# Shaping a nanobody against SprT

The site on the bacterial transcription elongation protein SprT sets a mixed chemical problem. A cluster of histidines and a glutamate lies beside an exposed strand edge and a patch of aromatic and aliphatic side chains, so a binder has to handle polar and greasy surfaces at close quarters. All structures and binding outcomes here come from computational prediction, with none measured experimentally.

The target sequence, which may be one domain of the protein, is: MSEITYKSKLYTVIREAYKHDQRVEDYLKFRVYYEKKSVRSFGATYTPENKTIRMLLNGTNYEDLLLSVLIHEATHHVQYVMEGKTDHSPNFRNIQKKLLFTAMNLKYINPFKLKAYYKYLSSYSEASKVIQMIEEYVKGKEQDCFFTGYIIPYDKNEIAKLKEAGYKYCKHGVRGLSNIWYKFSNIKEKPLYTSDACVILQD

The starting nanobody is: DVQLVESGGGVVQPGGSLRLSCVASGYSVRAFLMGWYRQAPGKEREKVAHIDGFGNTDYADSAKGRFTISRDESKNTVYLQMNSLRPEDTAAYYCRAREIFDMKSYWGQGTLVTVSS

Folding the sequences together gives this model.
Amino acid sequence: MSEITYKSKLYTVIREAYKHDQRVEDYLKFRVYYEKKSVRSFGATYTPENKTIRMLLNGTNYEDLLLSVLIHEATHHVQYVMEGKTDHSPNFRNIQKKLLFTAMNLKYINPFKLKAYYKYLSSYSEASKVIQMIEEYVKGKEQDCFFTGYIIPYDKNEIAKLKEAGYKYCKHGVRGLSNIWYKFSNIKEKPLYTSDACVILQD
Amino acid sequence: DVQLVESGGGVVQPGGSLRLSCVASGYSVRAFLMGWYRQAPGKEREKVAHIDGFGNTDYADSAKGRFTISRDESKNTVYLQMNSLRPEDTAAYYCRAREIFDMKSYWGQGTLVTVSS
Repeated sequence: MSEITYKSKLYTVIREAYKHDQRVEDYLKFRVYYEKKSVRSFGATYTPENKTIRMLLNGTNYEDLLLSVLIHEATHHVQYVMEGKTDHSPNFRNIQKKLLFTAMNLKYINPFKLKAYYKYLSSYSEASKVIQMIEEYVKGKEQDCFFTGYIIPYDKNEIAKLKEAGYKYCKHGVRGLSNIWYKFSNIKEKPLYTSDACVILQD
Repeated sequence: DVQLVESGGGVVQPGGSLRLSCVASGYSVRAFLMGWYRQAPGKEREKVAHIDGFGNTDYADSAKGRFTISRDESKNTVYLQMNSLRPEDTAAYYCRAREIFDMKSYWGQGTLVTVSS
């Protein structure tokens, strides 16, 4: 992933997270500079005096981790715009969480991959805070979704209807169920018409 | 607080070996970019070696093939094994820990290495 791609993703995350906020254009008013100081070094820092994030991005395949590091520094900028100062206060953590959740919703960060990186870093206070946010994100997605499931005998026509409607097959483990066609949705969907041989499970 | 304590310096003849140790407290050495730097009299401090949290290493040209950076996470310690020492390796050697977030650096007080006949 190039320097330009990281910068573009970071701005998109902020714009999406604060799209209804009157100050969103101020949250975007910072610069991102790549420092080429070391082949095997990565990290970032924010300097509020010149509203600049400096990043080291060299030879790393830890893209989700680096984007989360850039989100940490962008959180300093957003906080600085809001409060005229920056630290690691509860407001910093609320801003960071909003940006991380937005990045995960946009599929720029895989929450399970990021959690694995932070677990490897261990015992660092930042890592524990971010792991907690990831766990909250994953739990919230499950709670915000309505479940609809179909247990059906093999029938090409019925399976085709479910596939077209966006249902997925799970052999094991969705809500303790097996061999089920399922979907999570933001609303409670009306069941599709199926044959009398189908069992429909719904929240 | 992060604290770094170097040890293992001393006087050695050319061609000899030394192993420097840097014991960290306050945080895991895995959470930082760990490094060794050195400063000879009248010169600027320069990088010798780095090891990142995933074990990737990087060396200055002057150190390649002679020096090895490693770590022991159970002792929260980073090492610099220095072989085939030369008089130009004479310097104060400093351990550095750099966070990946905010890139704040912590430095040890240094340990002196003297290579002389």

Residues are numbered sequentially along each chain, without an antibody numbering scheme. Each variant is built on and compared with the baseline, the best design up to that point.

## The tip of CDR3

What does F101H do, given that the binder's F101 rests against the target's V69, H72, Y118 and E126? It scores level with the baseline and is not kept. Histidine retains all four contacts and adds a hydrogen bond to Y118, which may just offset the loss of some hydrophobic surface.

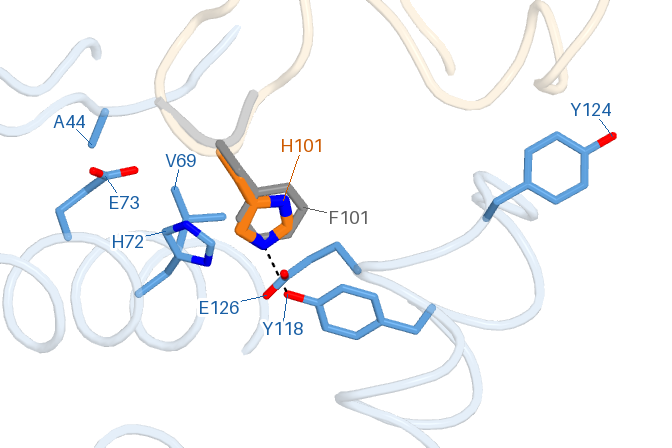
F101H is shown with the old side chain in gray, the new one in orange and target residues, including V69, H72, Y118 and E126, in blue. Throughout, dashed lines are the polar contacts of just the one model drawn; the discussion ignores those that don't recur across predictions.

How does F101Y fare in that same pocket? Predicted binding is far weaker, and the nanobody can no longer be placed with confidence. Since phenylalanine and histidine both fit, the likely trouble is the extra length of the hydroxyl.

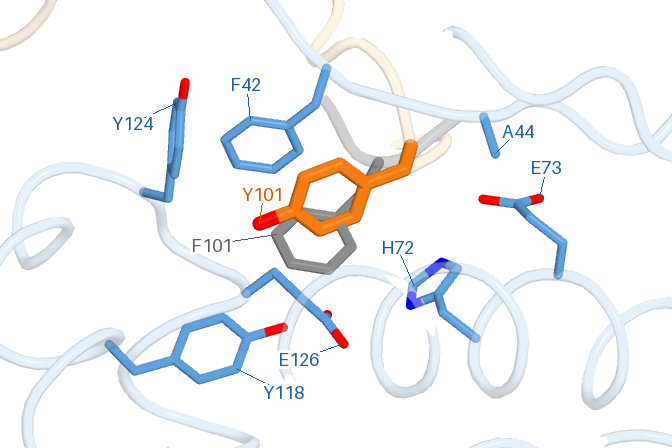
F101Y is shown near the target's H72, E73, Y118 and E126.

The binder's D102 hydrogen-bonds to the target's H72, H76 and H88, and its backbone bonds to A44, T45 and E73. Its charge also sits near the like charge of E73, so what follows from D102N? The variant scores far below the baseline and has no reliable pose. The amide removes the repulsion, but it also trades an acceptor oxygen for a donor, and the histidine cluster probably needs the full carboxylate.

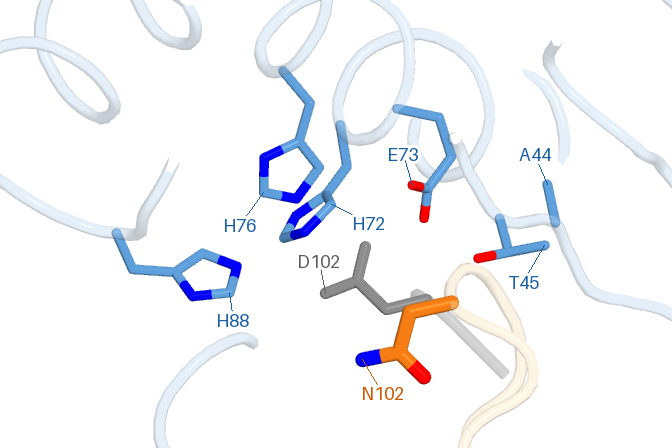
D102N, laid onto the earlier design's pose, is shown with the target's H72, E73, H76 and H88.

What about F101H/M103L, which alters both the pocket ring and a methionine lying on the target's G43, A44, T45 and L56? Predicted binding is essentially unchanged, so the starting design remains the baseline. H101 again bonds to Y118, and leucine covers the same residues as methionine, apparently an adequate stand-in here.

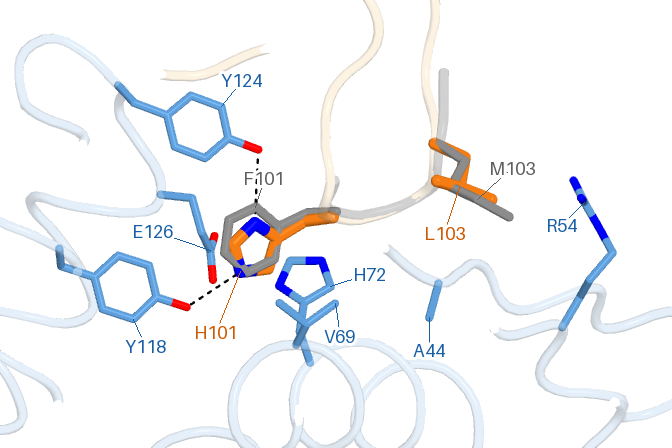
F101H/M103L is shown with the target's A44, V69, H72 and Y118.

## CDR1 and the hydrophobic flanks

In CDR1, the binder's Y27 only grazes the target's S123 and Y124, and L33 only brushes S41. What does Y27L/L33E bring? Predicted binding is stronger, and both substitutions enter the baseline. L27 makes no lasting target contact, E33 hydrogen-bonds to S41, and the binder's F32 now packs against Y124. The new bond is a plausible contributor, but the credit cannot be divided between the two substitutions.

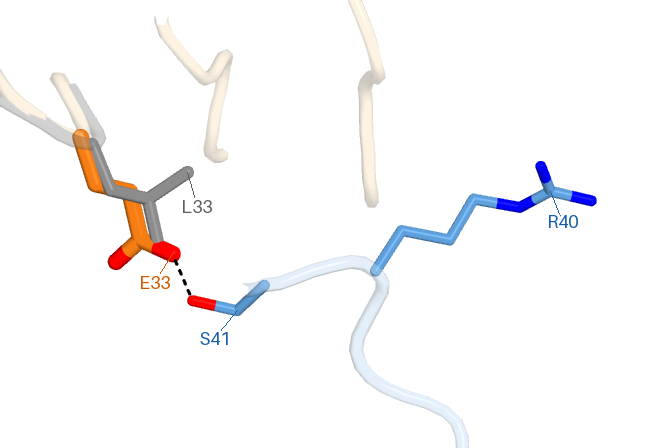
L33E is shown beside the target's R40 and S41.

What happens when E33S puts a small hydroxyl in place of the glutamate that bonds to the target's S41? The variant scores far below the baseline, with no dependable binding position. Serine is probably too short to reach. Yet leucine held a pose without that bond, so side-chain bulk may matter as well.

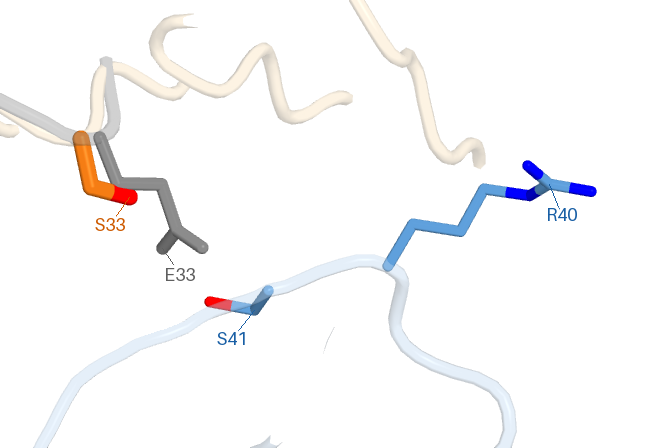
E33S, laid onto the earlier design's pose, is shown with the target's R40 and S41.

How does M103L do alone on this baseline, where methionine still covers the target's G43, A44, T45 and L56? It scores about even and is not adopted. Leucine touches the same four residues, consistent with a surface that accepts either hydrophobic side chain.

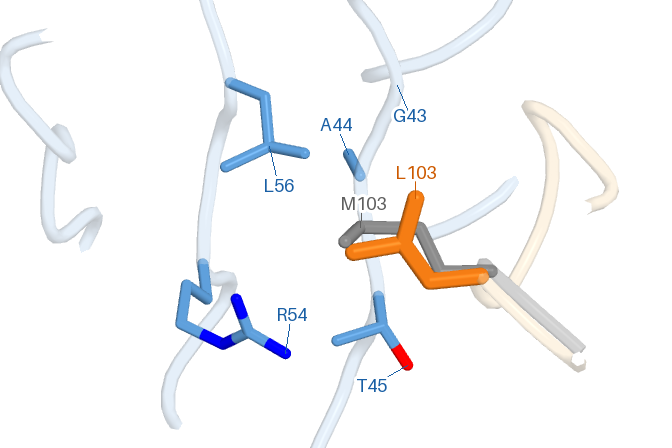
M103L is shown against the target's G43, A44, T45 and L56.

A31F/M103Q changes that methionine along with a binder alanine tucked against the target's L121 and Y124. How does the pair fare? Predicted binding is much weaker, and no trustworthy pose emerges. Phenylalanine may crowd the target's loop, glutamine may be too polar for the patch around L56, or both may be at fault.

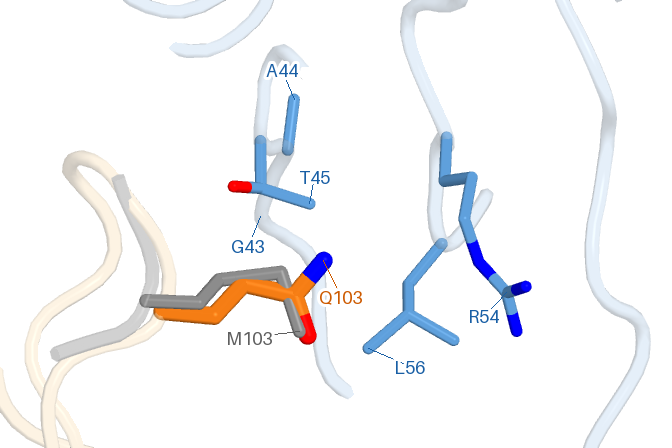
M103Q is shown with the target's G43, A44, T45 and L56.

In CDR2, the binder's F54 nestles among the target's F42, Y62, L65, Y117 and Y120. What is the effect of F54N? It scores far below the baseline. N54 holds no steady contact, and a new backbone bond between the binder's M103 and the target's A44 does not compensate. A small amide presumably cannot fill this largely aromatic hollow.

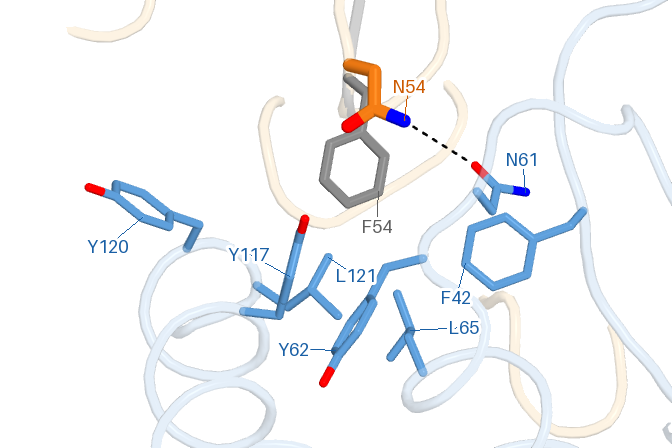
F54N is shown among the target's F42, Y62, L65, Y117 and Y120.

## CDR3 along the strand edge

With Y27L/L33E in place, the binder's F101 touches the target's Y124 as well as V69, H72, Y118 and E126. What does F101H do in this setting? Predicted binding is stronger, and H101 joins the baseline. It packs against the original four residues and hydrogen-bonds to both Y118 and Y124. The second tyrosine partner may explain why a previously neutral substitution now helps.

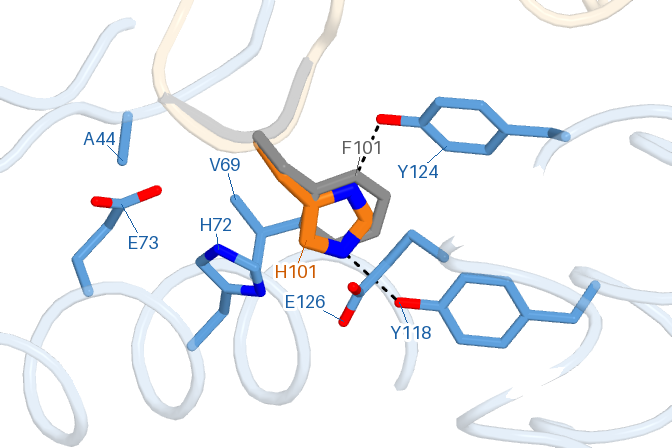
F101H is shown with the target's H72, Y118, Y124 and E126.

D102E lengthens the binder's acid that bonds to the target's H72, H76 and H88. How does it compare? It scores below the baseline. Glutamate preserves the side-chain and backbone bonds and packs against H72 and H76, while the binder's E99 gains a bond to Y124. These contacts do not explain the decline, though the extra methylene could strain the fit.

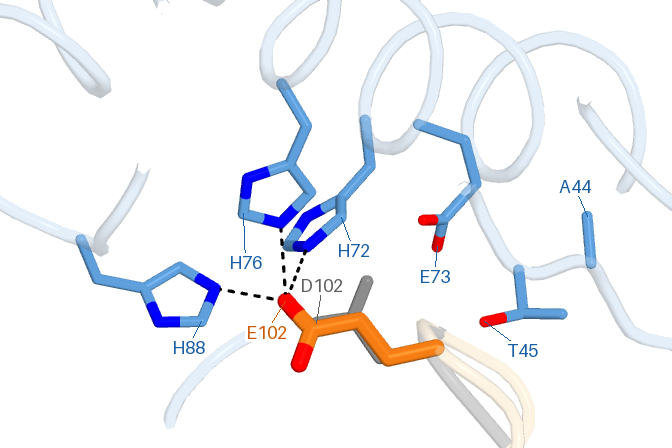
D102E is shown with the target's H72, E73, H76 and H88.

The binder's T57 makes only glancing contact with the target's R40, whereas R98 hydrogen-bonds to S41 and to the backbone of F42. Where does T57N/R98T land? Predicted binding is weaker. Neither new residue keeps a stable target contact, although the binder's A31 gains packing against L121. Losing the arginine's bonds is the likelier cause, but neither substitution is tested alone.

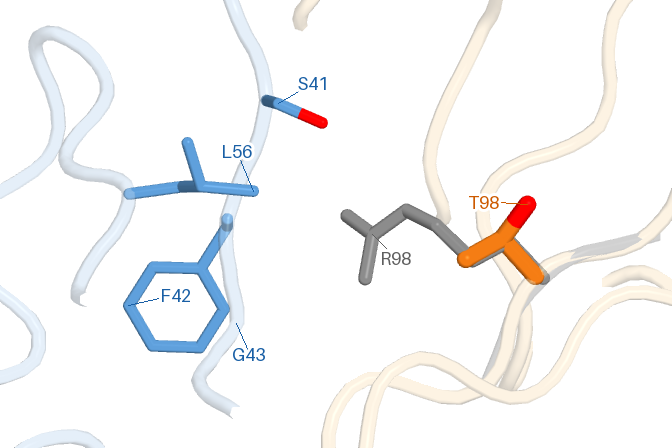
R98T is shown near the target's S41, F42 and G43.

What does M103L give with H101 in the baseline and methionine still lying on the target's G43, A44, T45 and L56? This variant scores below the baseline, so methionine stays. Leucine reaches the same residues, leaving the drop unexplained by contacts. Its earlier neutral results evidently do not transfer to every background.

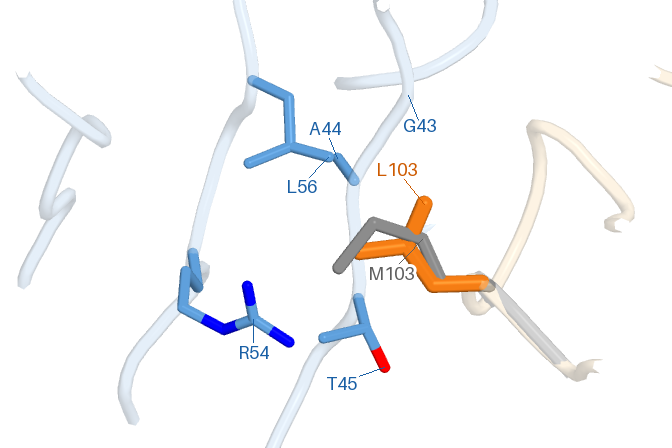
M103L is shown beside the target's G43, A44, T45 and L56.

## The target's loop near L121 and its neighbors

What comes of A31G, which removes the binder's methyl group that leans on the target's Y124? Predicted binding is stronger, and G31 is carried forward. Its backbone hydrogen-bonds to the backbone of L121, and the binder's F54 gains contact with L121 too. Glycine's small size and flexibility probably let the two chains draw closer.

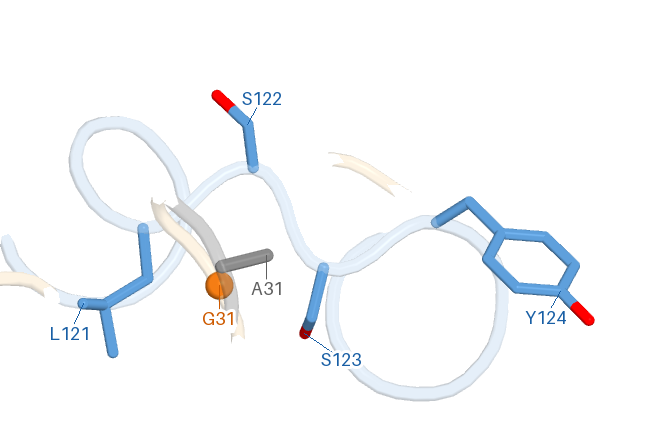
A31G is shown with the target's L121, S122, S123 and Y124.

The binder's S28 skims the target's L121 and S122. Does S28N make a difference? It scores much the same as the baseline and is left out. Asparagine forms a hydrogen bond to S123, but a bond at the rim of an interface may be worth little more than the bonds to water that it replaces.

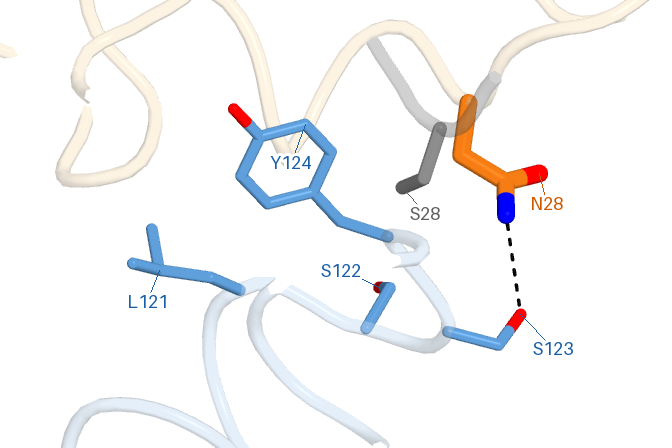
S28N is shown beside the target's L121, S122 and S123.

The binder's H101 now packs against the target's V69, H72, Y118 and E126 and bonds to Y118. How does H101L perform? Predicted binding is weaker. Leucine keeps V69, H72 and E126 but loses both the packing and the bond with Y118. Taken with the other variants here, this suggests a pocket suited to a compact, flat ring.

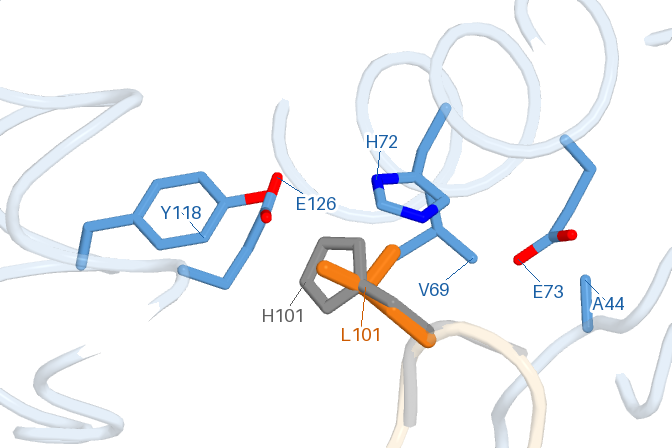
H101L is shown with the target's V69, H72, Y118 and E126.

G31V/R98Y replaces the binder's glycine that bonds to the target's L121 backbone and the arginine that bonds to S41 and F42. What results? The variant scores far below the baseline. V31 and Y98 merely pack against L121 and S41, respectively, without those hydrogen bonds. Elsewhere, the binder's R30 loses its bond to the target's Y120 backbone, D52 loses contact with F42, and F54 with L65. The interface appears to loosen broadly, and the blame cannot be assigned to one substitution.

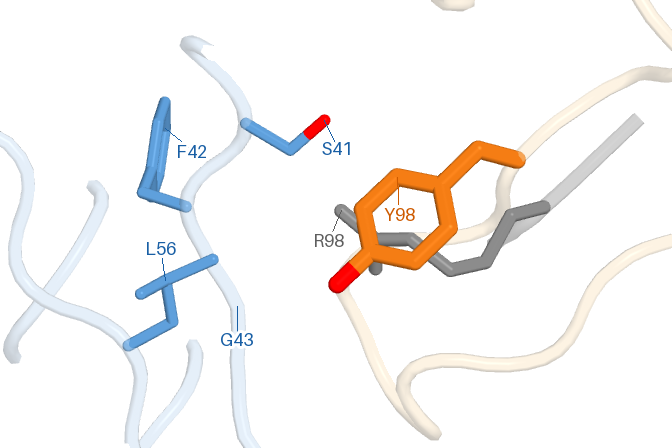
R98Y is shown near the target's S41, F42 and G43.

## What the target asks of a binder

The best design overall carries Y27L/A31G/L33E/F101H. It scores far above the starting nanobody, and its interface is predicted with confidence.

Its sequence is: DVQLVESGGGVVQPGGSLRLSCVASGLSVRGFEMGWYRQAPGKEREKVAHIDGFGNTDYADSAKGRFTISRDESKNTVYLQMNSLRPEDTAAYYCRAREIHDMKSYWGQGTLVTVSS

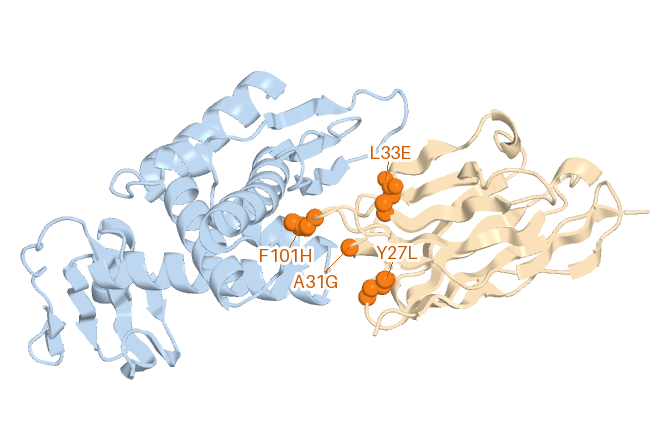
The whole final complex is shown with the target in pale blue, the binder in pale orange and the side chains that differ from the start as orange spheres.

The predictions favor a CDR3 that pairs with the target's A44 backbone through binder residues I100 and D102. Position 102 does best as aspartate facing the target's histidines, despite nearby E73. Position 101 prefers a compact ring, with histidine bonding to Y118, and methionine is the safest choice at 103.

Around this core, the predictions favor the binder's F54 in the aromatic hollow and G31 close against the target's L121 backbone. They also support long polar side chains reaching the target's S41, namely E33 and R98, although the case for arginine rests on paired substitutions.

The changes to avoid in the binder are asparagine at 54 or 102, tyrosine at 101 and serine at 33, with smaller predicted penalties for glutamate at 102 and leucine at 101. Bulk at 31 and glutamine at 103 are suspect but never isolated. An added hydrogen bond does not by itself ensure stronger predicted binding, and a substitution is best judged again whenever the rest of the interface changes.